Mutations in a nanobody modelled against a HicB family protein

The target was a HicB family protein from Eubacteriales.

Target sequence: MKKGAYPIILEKTDDGYYVKIPDFGIGTQGETIVDAMEMARDAIGLMGIDLEDDGKQIPEPGSVKVEVEKNNILTLVDIDFLEYRRRVDNKAVKKNCTIPYWMSVEADKKGVNYSRLLQEAIASVLGINKEKC

Starting nanobody binder, numbered sequentially along the chain: QVQLVESGGGLVQAGGSLRLSCAASGSIADAPIIGWYRQAPGKQRELVAAIKSGDNPLYADSVKGRFTLSRDNAKNTVYLQMNSLKPEDTAVYYCNVRRSKSYWGQGTQVTVSS

Structure prediction before any mutation:
């Protein structure tokens, strides 16, 4: 699961902007430049997790050559595919595990929140900073 | 479980139109990523169009301006309106609904003759 910065190309239209996303071979639209960039980021996130669920590789940024016409805007959008998946799949699940009895006793005395601690540890392994949104 | 049934495929002349339907056995109103994919003979399955609830649809570059994705949450049905069809649109079209995992229909054949 990776982060990436993907090139996008905005074309002005009568109703706003059309956005090309070359690496994924898709497009979307927005009413303003900011809206178009947000729609593109969402589209990239969606495509990335969908490819992963199919056992396919997410395209690397710049994997498709881009040619930008004079009046179009070339820019980048960043995406964190793990974070995007987390927002889309926000359902909590149970995971059964065991810990040493002495550890359980001492943790209970201290009022440890097992779920929170487990999530923080997994986030660390996955490279997600728990202080970021 | 979500079961998906596509319909509306068939044989059409280039420049013609078809409307594909995907009926879902469960509610699609509050989830999920819903899309259409296609697979031509000898090629990998590719995205055609997708929508997240309330968001603008996204489309493959190859169908820009010709295909329109829509859905009717009350009927648990997703539609793909295909206009200005080309022979290269010939493929089996699959409906996909993503919840905790992806659910796929069995597909409907679209054949566009020149």
């Amino acid at each position: 699961m990776k982060k990436g910065a993907y090139p996008i190309i905005l074309e002005k239209t009568d109703d706003g902007y059309y956005v090309k996303i070359p690496d994924f071979g898709i497009g979307t639209q927005g009413e303003t430049i900011v809206d178009a960039m947000e729609m593109a980021r969402d589209a990239i996130g969606l495509m990335g997790i969908d490819l992963e669920d199919d056992g396919k590789q997410i395209p690397e940024p710049g994997s498709v050559k881009v040619e930008v016409e004079k009046n179009n805007i070339l820019t980048l959008v960043d995406i964190d595919f793990l974070e995007y998946r987390r927002r889309v799949d926000n359902k909590a699940v149970k995971k059964n595990c065991t810990i040493p009895y002495w550890m359980s006793v001492e943790a209970d005395k201290k009022g440890v929140n097992y779920s929170r601690l487990l999530q923080e540890a997994i986030a660390s392994v996955l490279g997600i900073n728990k202080e970021k949104c | 479980q979500v079961q998906l049934v596509e319909s509306g495929g068939g044989l059409v002349q280039a420049g013609g139109s078809l409307r594909l339907s995907c009926a879902a056995s469960g509610s699609i109103a509050d989830a999920p990523i819903i899309g259409w994919y296609r697979q031509a003979p000898g090629k990998q399955r590719e995205l055609v169009a997708a929508i997240k609830s309330g968001d603008n649809p996204l489309y493959a570059d190859s169908v820009k301006g010709r295909f329109t994705l829509s859905r009717d949450n009350a009927k648990n049905t997703v539609y793909l309106q295909m206009n200005s069809l080309k022979p290269e649109d010939t493929a089996v079209y699959y409906c996909n609904v993503r919840r905790s995992k992806s659910y796929w229909g069995q597909g409907t054949q679209v054949t566009v003759s020149s």

All structures and binding effects were computed with a model, and none was measured.

In trial 1, the binder carrying A50→S and L58→F, both in CDR2, was predicted to attach less firmly than the starting design. A50 had grazed target L46, and L58 had rested against target A43. The variant could not be placed reliably, so the effects of the added hydroxyl and the larger ring could not be separated.

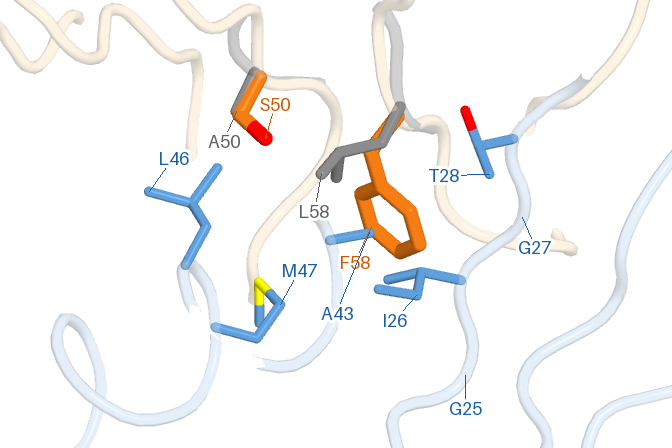
L58→F and A50→S laid onto the earlier pose near target I26, A43, L46 and M47, with old side chains gray, new ones orange and target residues blue. In every panel, a dashed line is a polar contact in that particular model; a bond that most other predictions lack is treated as absent in the text.

In trial 2, P57→K and L58→P in CDR2 left predicted affinity about level with the working design, still the starting sequence. P58 kept the leucine's contact with target A43. K57 only brushed target T28, where P57 had made a backbone hydrogen bond, and binder N56 lost its bond to the target Q29 backbone. These losses had little apparent cost, and the mutations were not kept.

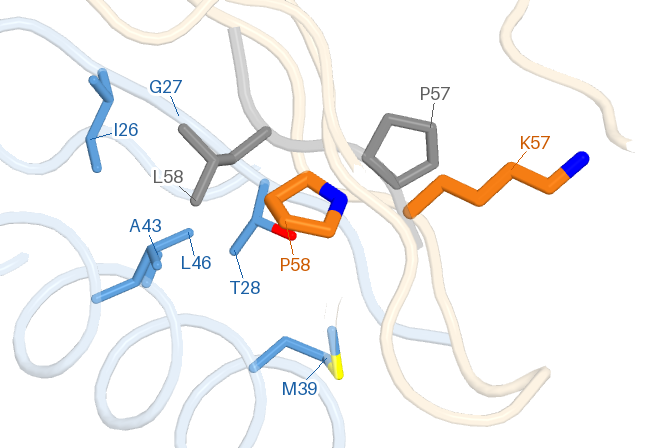
L58→P and P57→K near target T28 and A43.

Trial 3 examined N56→T in CDR2 with R98→K in CDR3, and the prediction was reduced binding. N56 had bonded to the target Q29 backbone. R98 had lain against target I49 and formed salt bridges with target D53 and D89, close to the like charge of target R85. Lysine preserved the positive charge, but the variant's position was too uncertain to reveal what went missing.

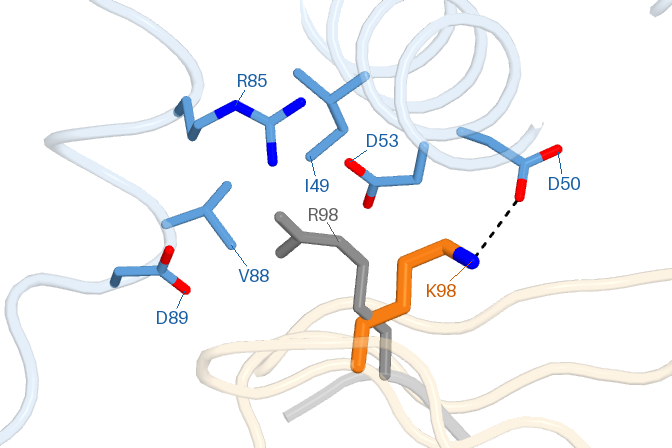
R98→K near target I49, D53, R85 and D89.

For trial 4, K52→T with L58→F in CDR2, the computed verdict was a greatly improved binder. K52's salt bridge with target D42 gave way to a threonine hydrogen bond and close contact with target D42 and L46. F58 extended beyond target A43 to I26, T28 and M47, suggesting that a broad ring suited this largely nonpolar patch. Since L58→F had also appeared in trial 1, its accompanying mutation evidently mattered. This variant became the working design.

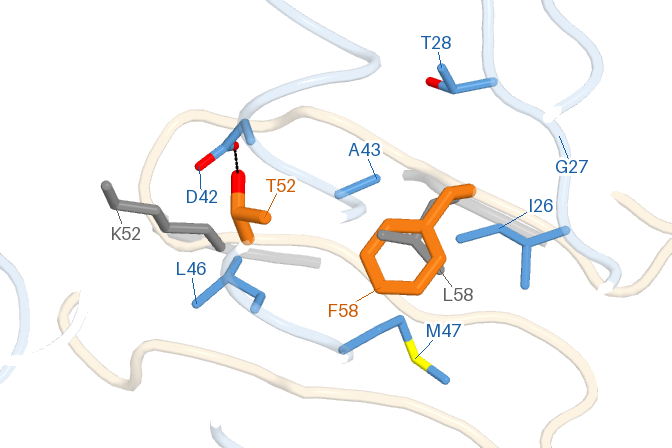
L58→F and K52→T among target I26, T28, D42, A43, L46 and M47.

In trial 5, S53→L and N56→T in CDR2 were predicted to make the binder more potent, and both were carried forward. S53 had hardly reached target K91, whereas L53 lay against target Y84, R87, V88 and K91, plausibly burying more nonpolar surface. T56 kept the asparagine's contact with target M39 but not the hydrogen bond it had by then made to target T28. The binder's G54 backbone also gained a bond to target D42.

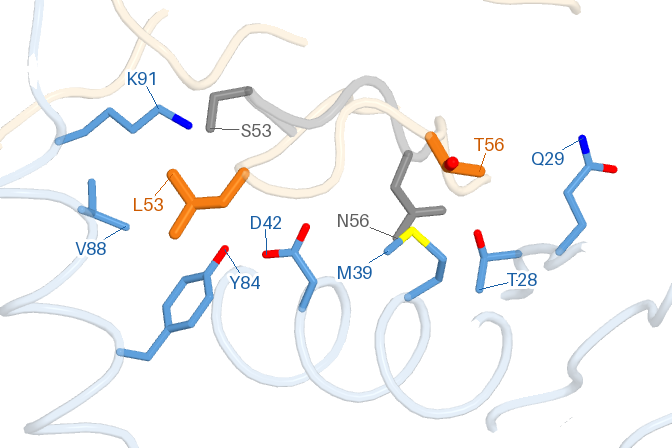
S53→L and N56→T near target M39, Y84, V88 and K91, with the old binder laid onto the new pose.

Carrying P32→K and I33→K in CDR1, the trial 6 binder was expected to attach far more firmly. P32 had touched target K91, and I33 target L46 and V88. K32 now formed a salt bridge with target D89, and K33 formed one with target D50 while still touching L46. Elsewhere, binder T56 bonded to target D42 and binder K64 paired with target E11, although binder L53 left target Y84 and R87. Matching the acidic surface probably drove the gain, and both lysines were retained.

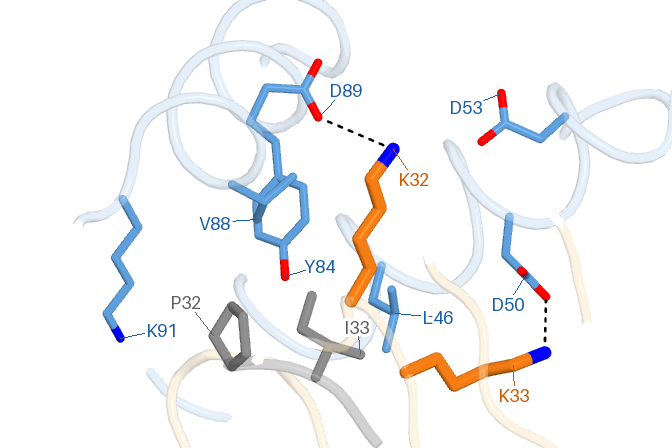
I33→K and P32→K near target L46, D50, V88 and D89.

In trial 7, I51→V, L53→F and Y59→L in CDR2 brought a predicted loss of affinity relative to the working design. Position 51 remained marginal to target L46, and position 59 kept its backbone bond with target G27. L53 had contacted target V88 and K91, but F53 found no stable partner, so a poorly fitting ring was one possible cause.

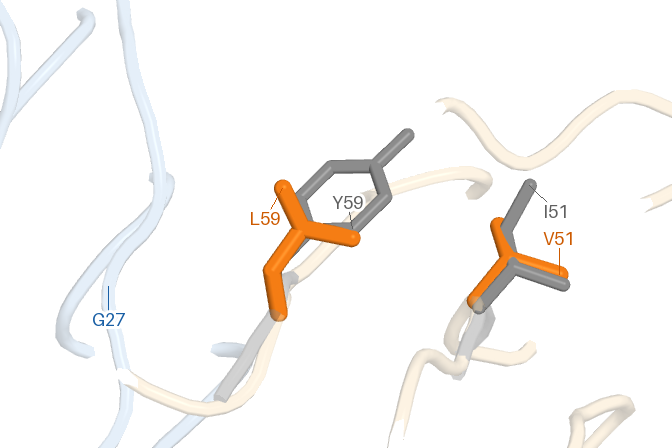
Y59→L and I51→V near target G27.

Trial 8 examined D55→G and P57→I in CDR2 with R99→F in CDR3, and the prediction was enhanced binding. Position 55 made no lasting contact before or after, and I57 kept the backbone bond to target T28. R99 had sat near the like charge of target K95, whereas F99 did not engage the target. Relief of that repulsion may have helped, as may a new contact between binder D61 and target I26. All three mutations entered the working design.

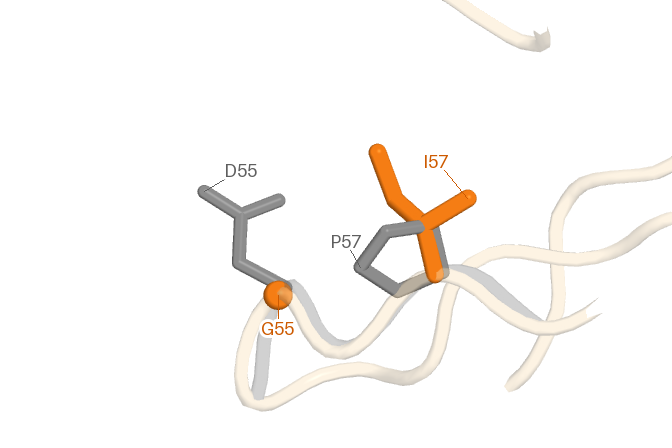
P57→I and D55→G, with no target residue close enough to be drawn.

For trial 9, T52→N with F58→N in CDR2, the computed verdict was a severely impaired binder. T52 had bonded to target D42 and touched L46, while F58 had covered target I26, T28, A43, L46 and M47. No dependable binding arrangement emerged, possibly because a small polar amide could not replace the ring on that patch.

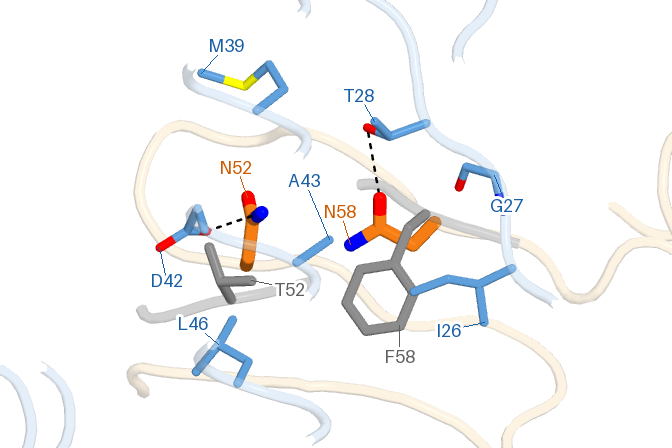
F58→N and T52→N near target I26, T28, D42, A43 and L46.

In trial 10, G54→R, T56→F and Y59→I in CDR2 were predicted to make the binder much less potent. R54 formed a salt bridge with target D42, which glycine had only skimmed, and I59 kept the backbone bond with target G27. F56 still touched target M39 and D42 but could not hydrogen-bond to the latter, and binder T52 lost its hold on D42 too. The salt bridge apparently did not compensate for displacing the threonine hydroxyls.

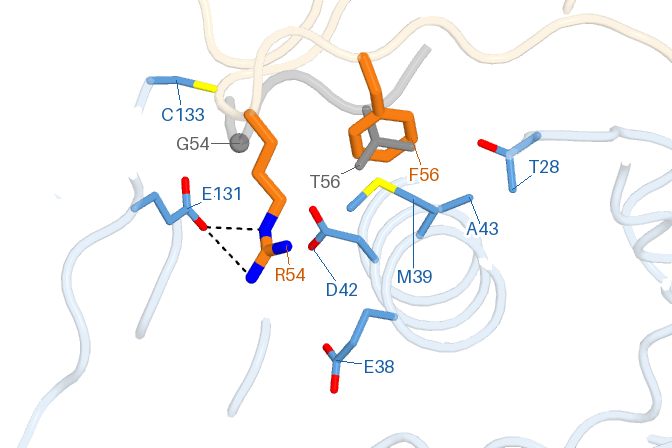
T56→F and G54→R near target M39 and D42.

Carrying K32→I in CDR1, T52→S in CDR2 and R98→K in CDR3, the trial 11 binder was expected to attach about as firmly as the working design. I32 kept contact with target V88 but gave up the salt bridge to target D89. S52 preserved the bond to target D42 with less surrounding contact. R98 had by then paired with target D50 and D54, and K98 paired with D50 and D53. Retaining the hydroxyl and the CDR3 charge may have sufficed. The working design was unchanged.

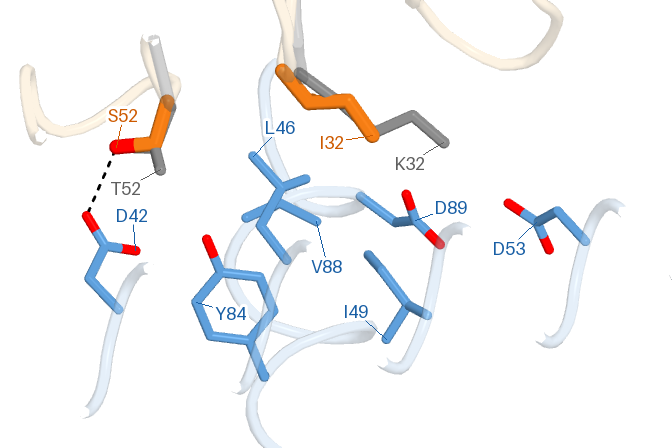
K32→I and T52→S near target D42, L46, V88 and D89.

In trial 12, T52→L and Y59→K in CDR2 with R98→Y in CDR3 brought a large predicted loss of affinity. L52 touched target D42 and L46 without the threonine's hydrogen bond, and K59 kept the backbone bond with target G27. Y98 traded salt bridges to target D50 and D54 for contact with target L46 and V88, and binder K32 lost its pairing with target D89. Nonpolar contact seemed a poor substitute for these polar links.

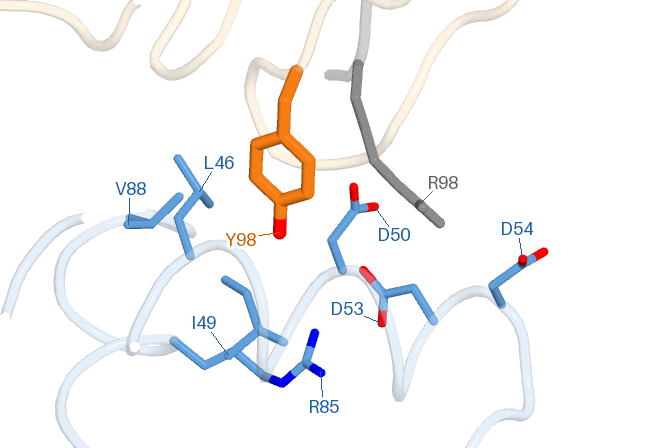
R98→Y near target L46, D50, D54 and V88.

Trial 13 examined T56→I in CDR2 with S100→I in CDR3, and the prediction was sharply reduced binding. I56 remained against target M39 and D42 but lacked the hydroxyl that had bonded to D42. Position 100 merely lost a faint contact with target K91, making the missing hydroxyl the likelier cause.

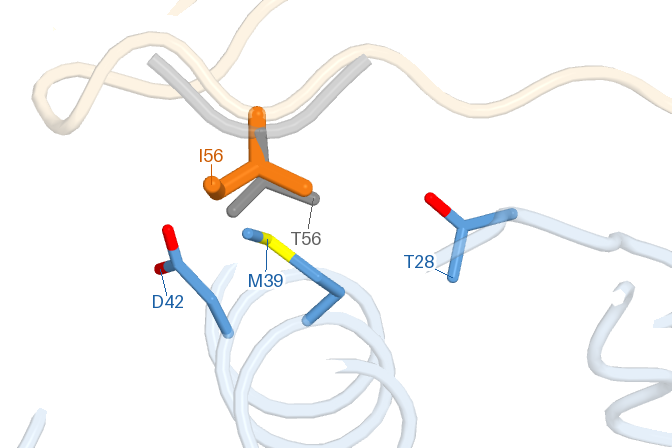
T56→I near target T28, M39 and D42.

For trial 14, I57→T with Y59→A in CDR2, the computed verdict was a roughly equivalent binder, and neither mutation was adopted. T57 kept the backbone bond to target T28 and added bonds to target Q29. A59 still paired with the target G27 backbone, suggesting that this link did not need the tyrosine ring.

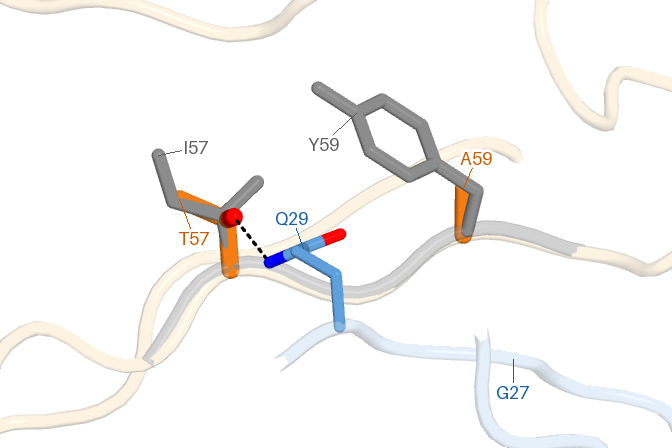
Y59→A and I57→T near target G27 and Q29.

In trial 15, T56→I, F58→R and Y59→W in CDR2 were predicted to make the binder far less potent. The binder shifted on the target. I56 left target M39 and D42 for a backbone bond to T28, R58 took over the backbone pairing with target G27, and W59 moved against target G25. The ring's contacts at position 58 and the salt bridge from binder K32 to target D89 disappeared. A charged side chain probably suited the nonpolar patch poorly, though it was not tested alone.

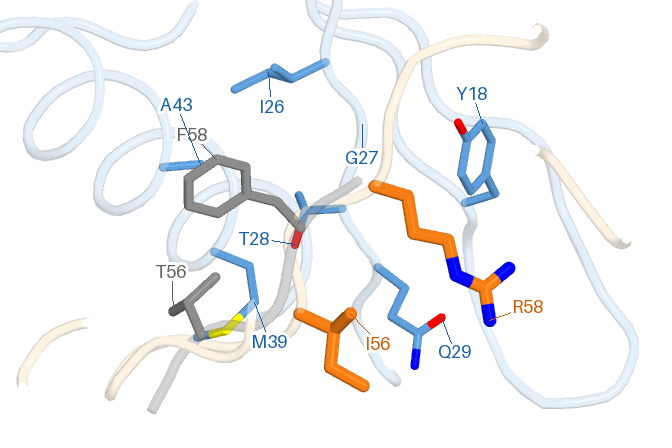
F58→R and T56→I near target I26, G27, T28, M39 and A43.

The best design overall was that of trial 8, which had a confidently modelled interface and was predicted to bind far better than the start.

Final sequence: QVQLVESGGGLVQAGGSLRLSCAASGSIADAKKIGWYRQAPGKQRELVAAITLGGTIFYADSVKGRFTLSRDNAKNTVYLQMNSLKPEDTAVYYCNVRFSKSYWGQGTQVTVSS

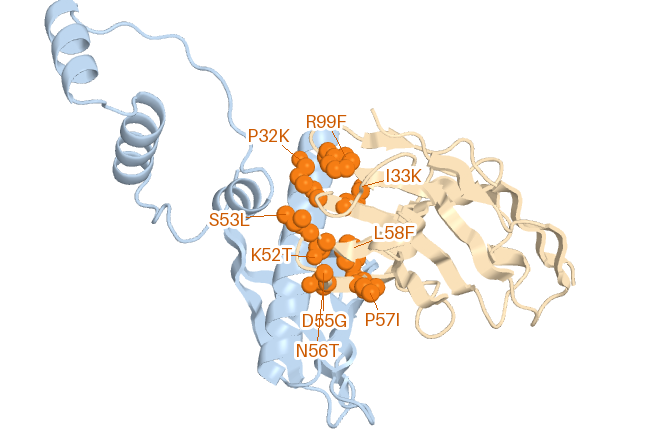
The final complex, with the target pale blue, the binder pale orange and side chains that differ from the start as orange spheres.

Because mutations were always combined, individual preferences remained inferences. The predictions favored phenylalanine at binder position 58 over target I26, T28, A43, L46 and M47, and small hydroxyl side chains at binder positions 52 and 56 to meet target D42. They favored positive charge at binder positions 33 and 98, facing target D50 and its acidic neighbours, with lysine at 32 apparently more replaceable and leucine at 53 against target V88. Binder positions 57, 59 and 61 held target T28, G27 and G25 through the backbone. Features to avoid, judging from the disfavored variants, were polar or charged residues at 58, bulky replacements for either threonine, loss of charge at 98 and possibly an aromatic ring at 53.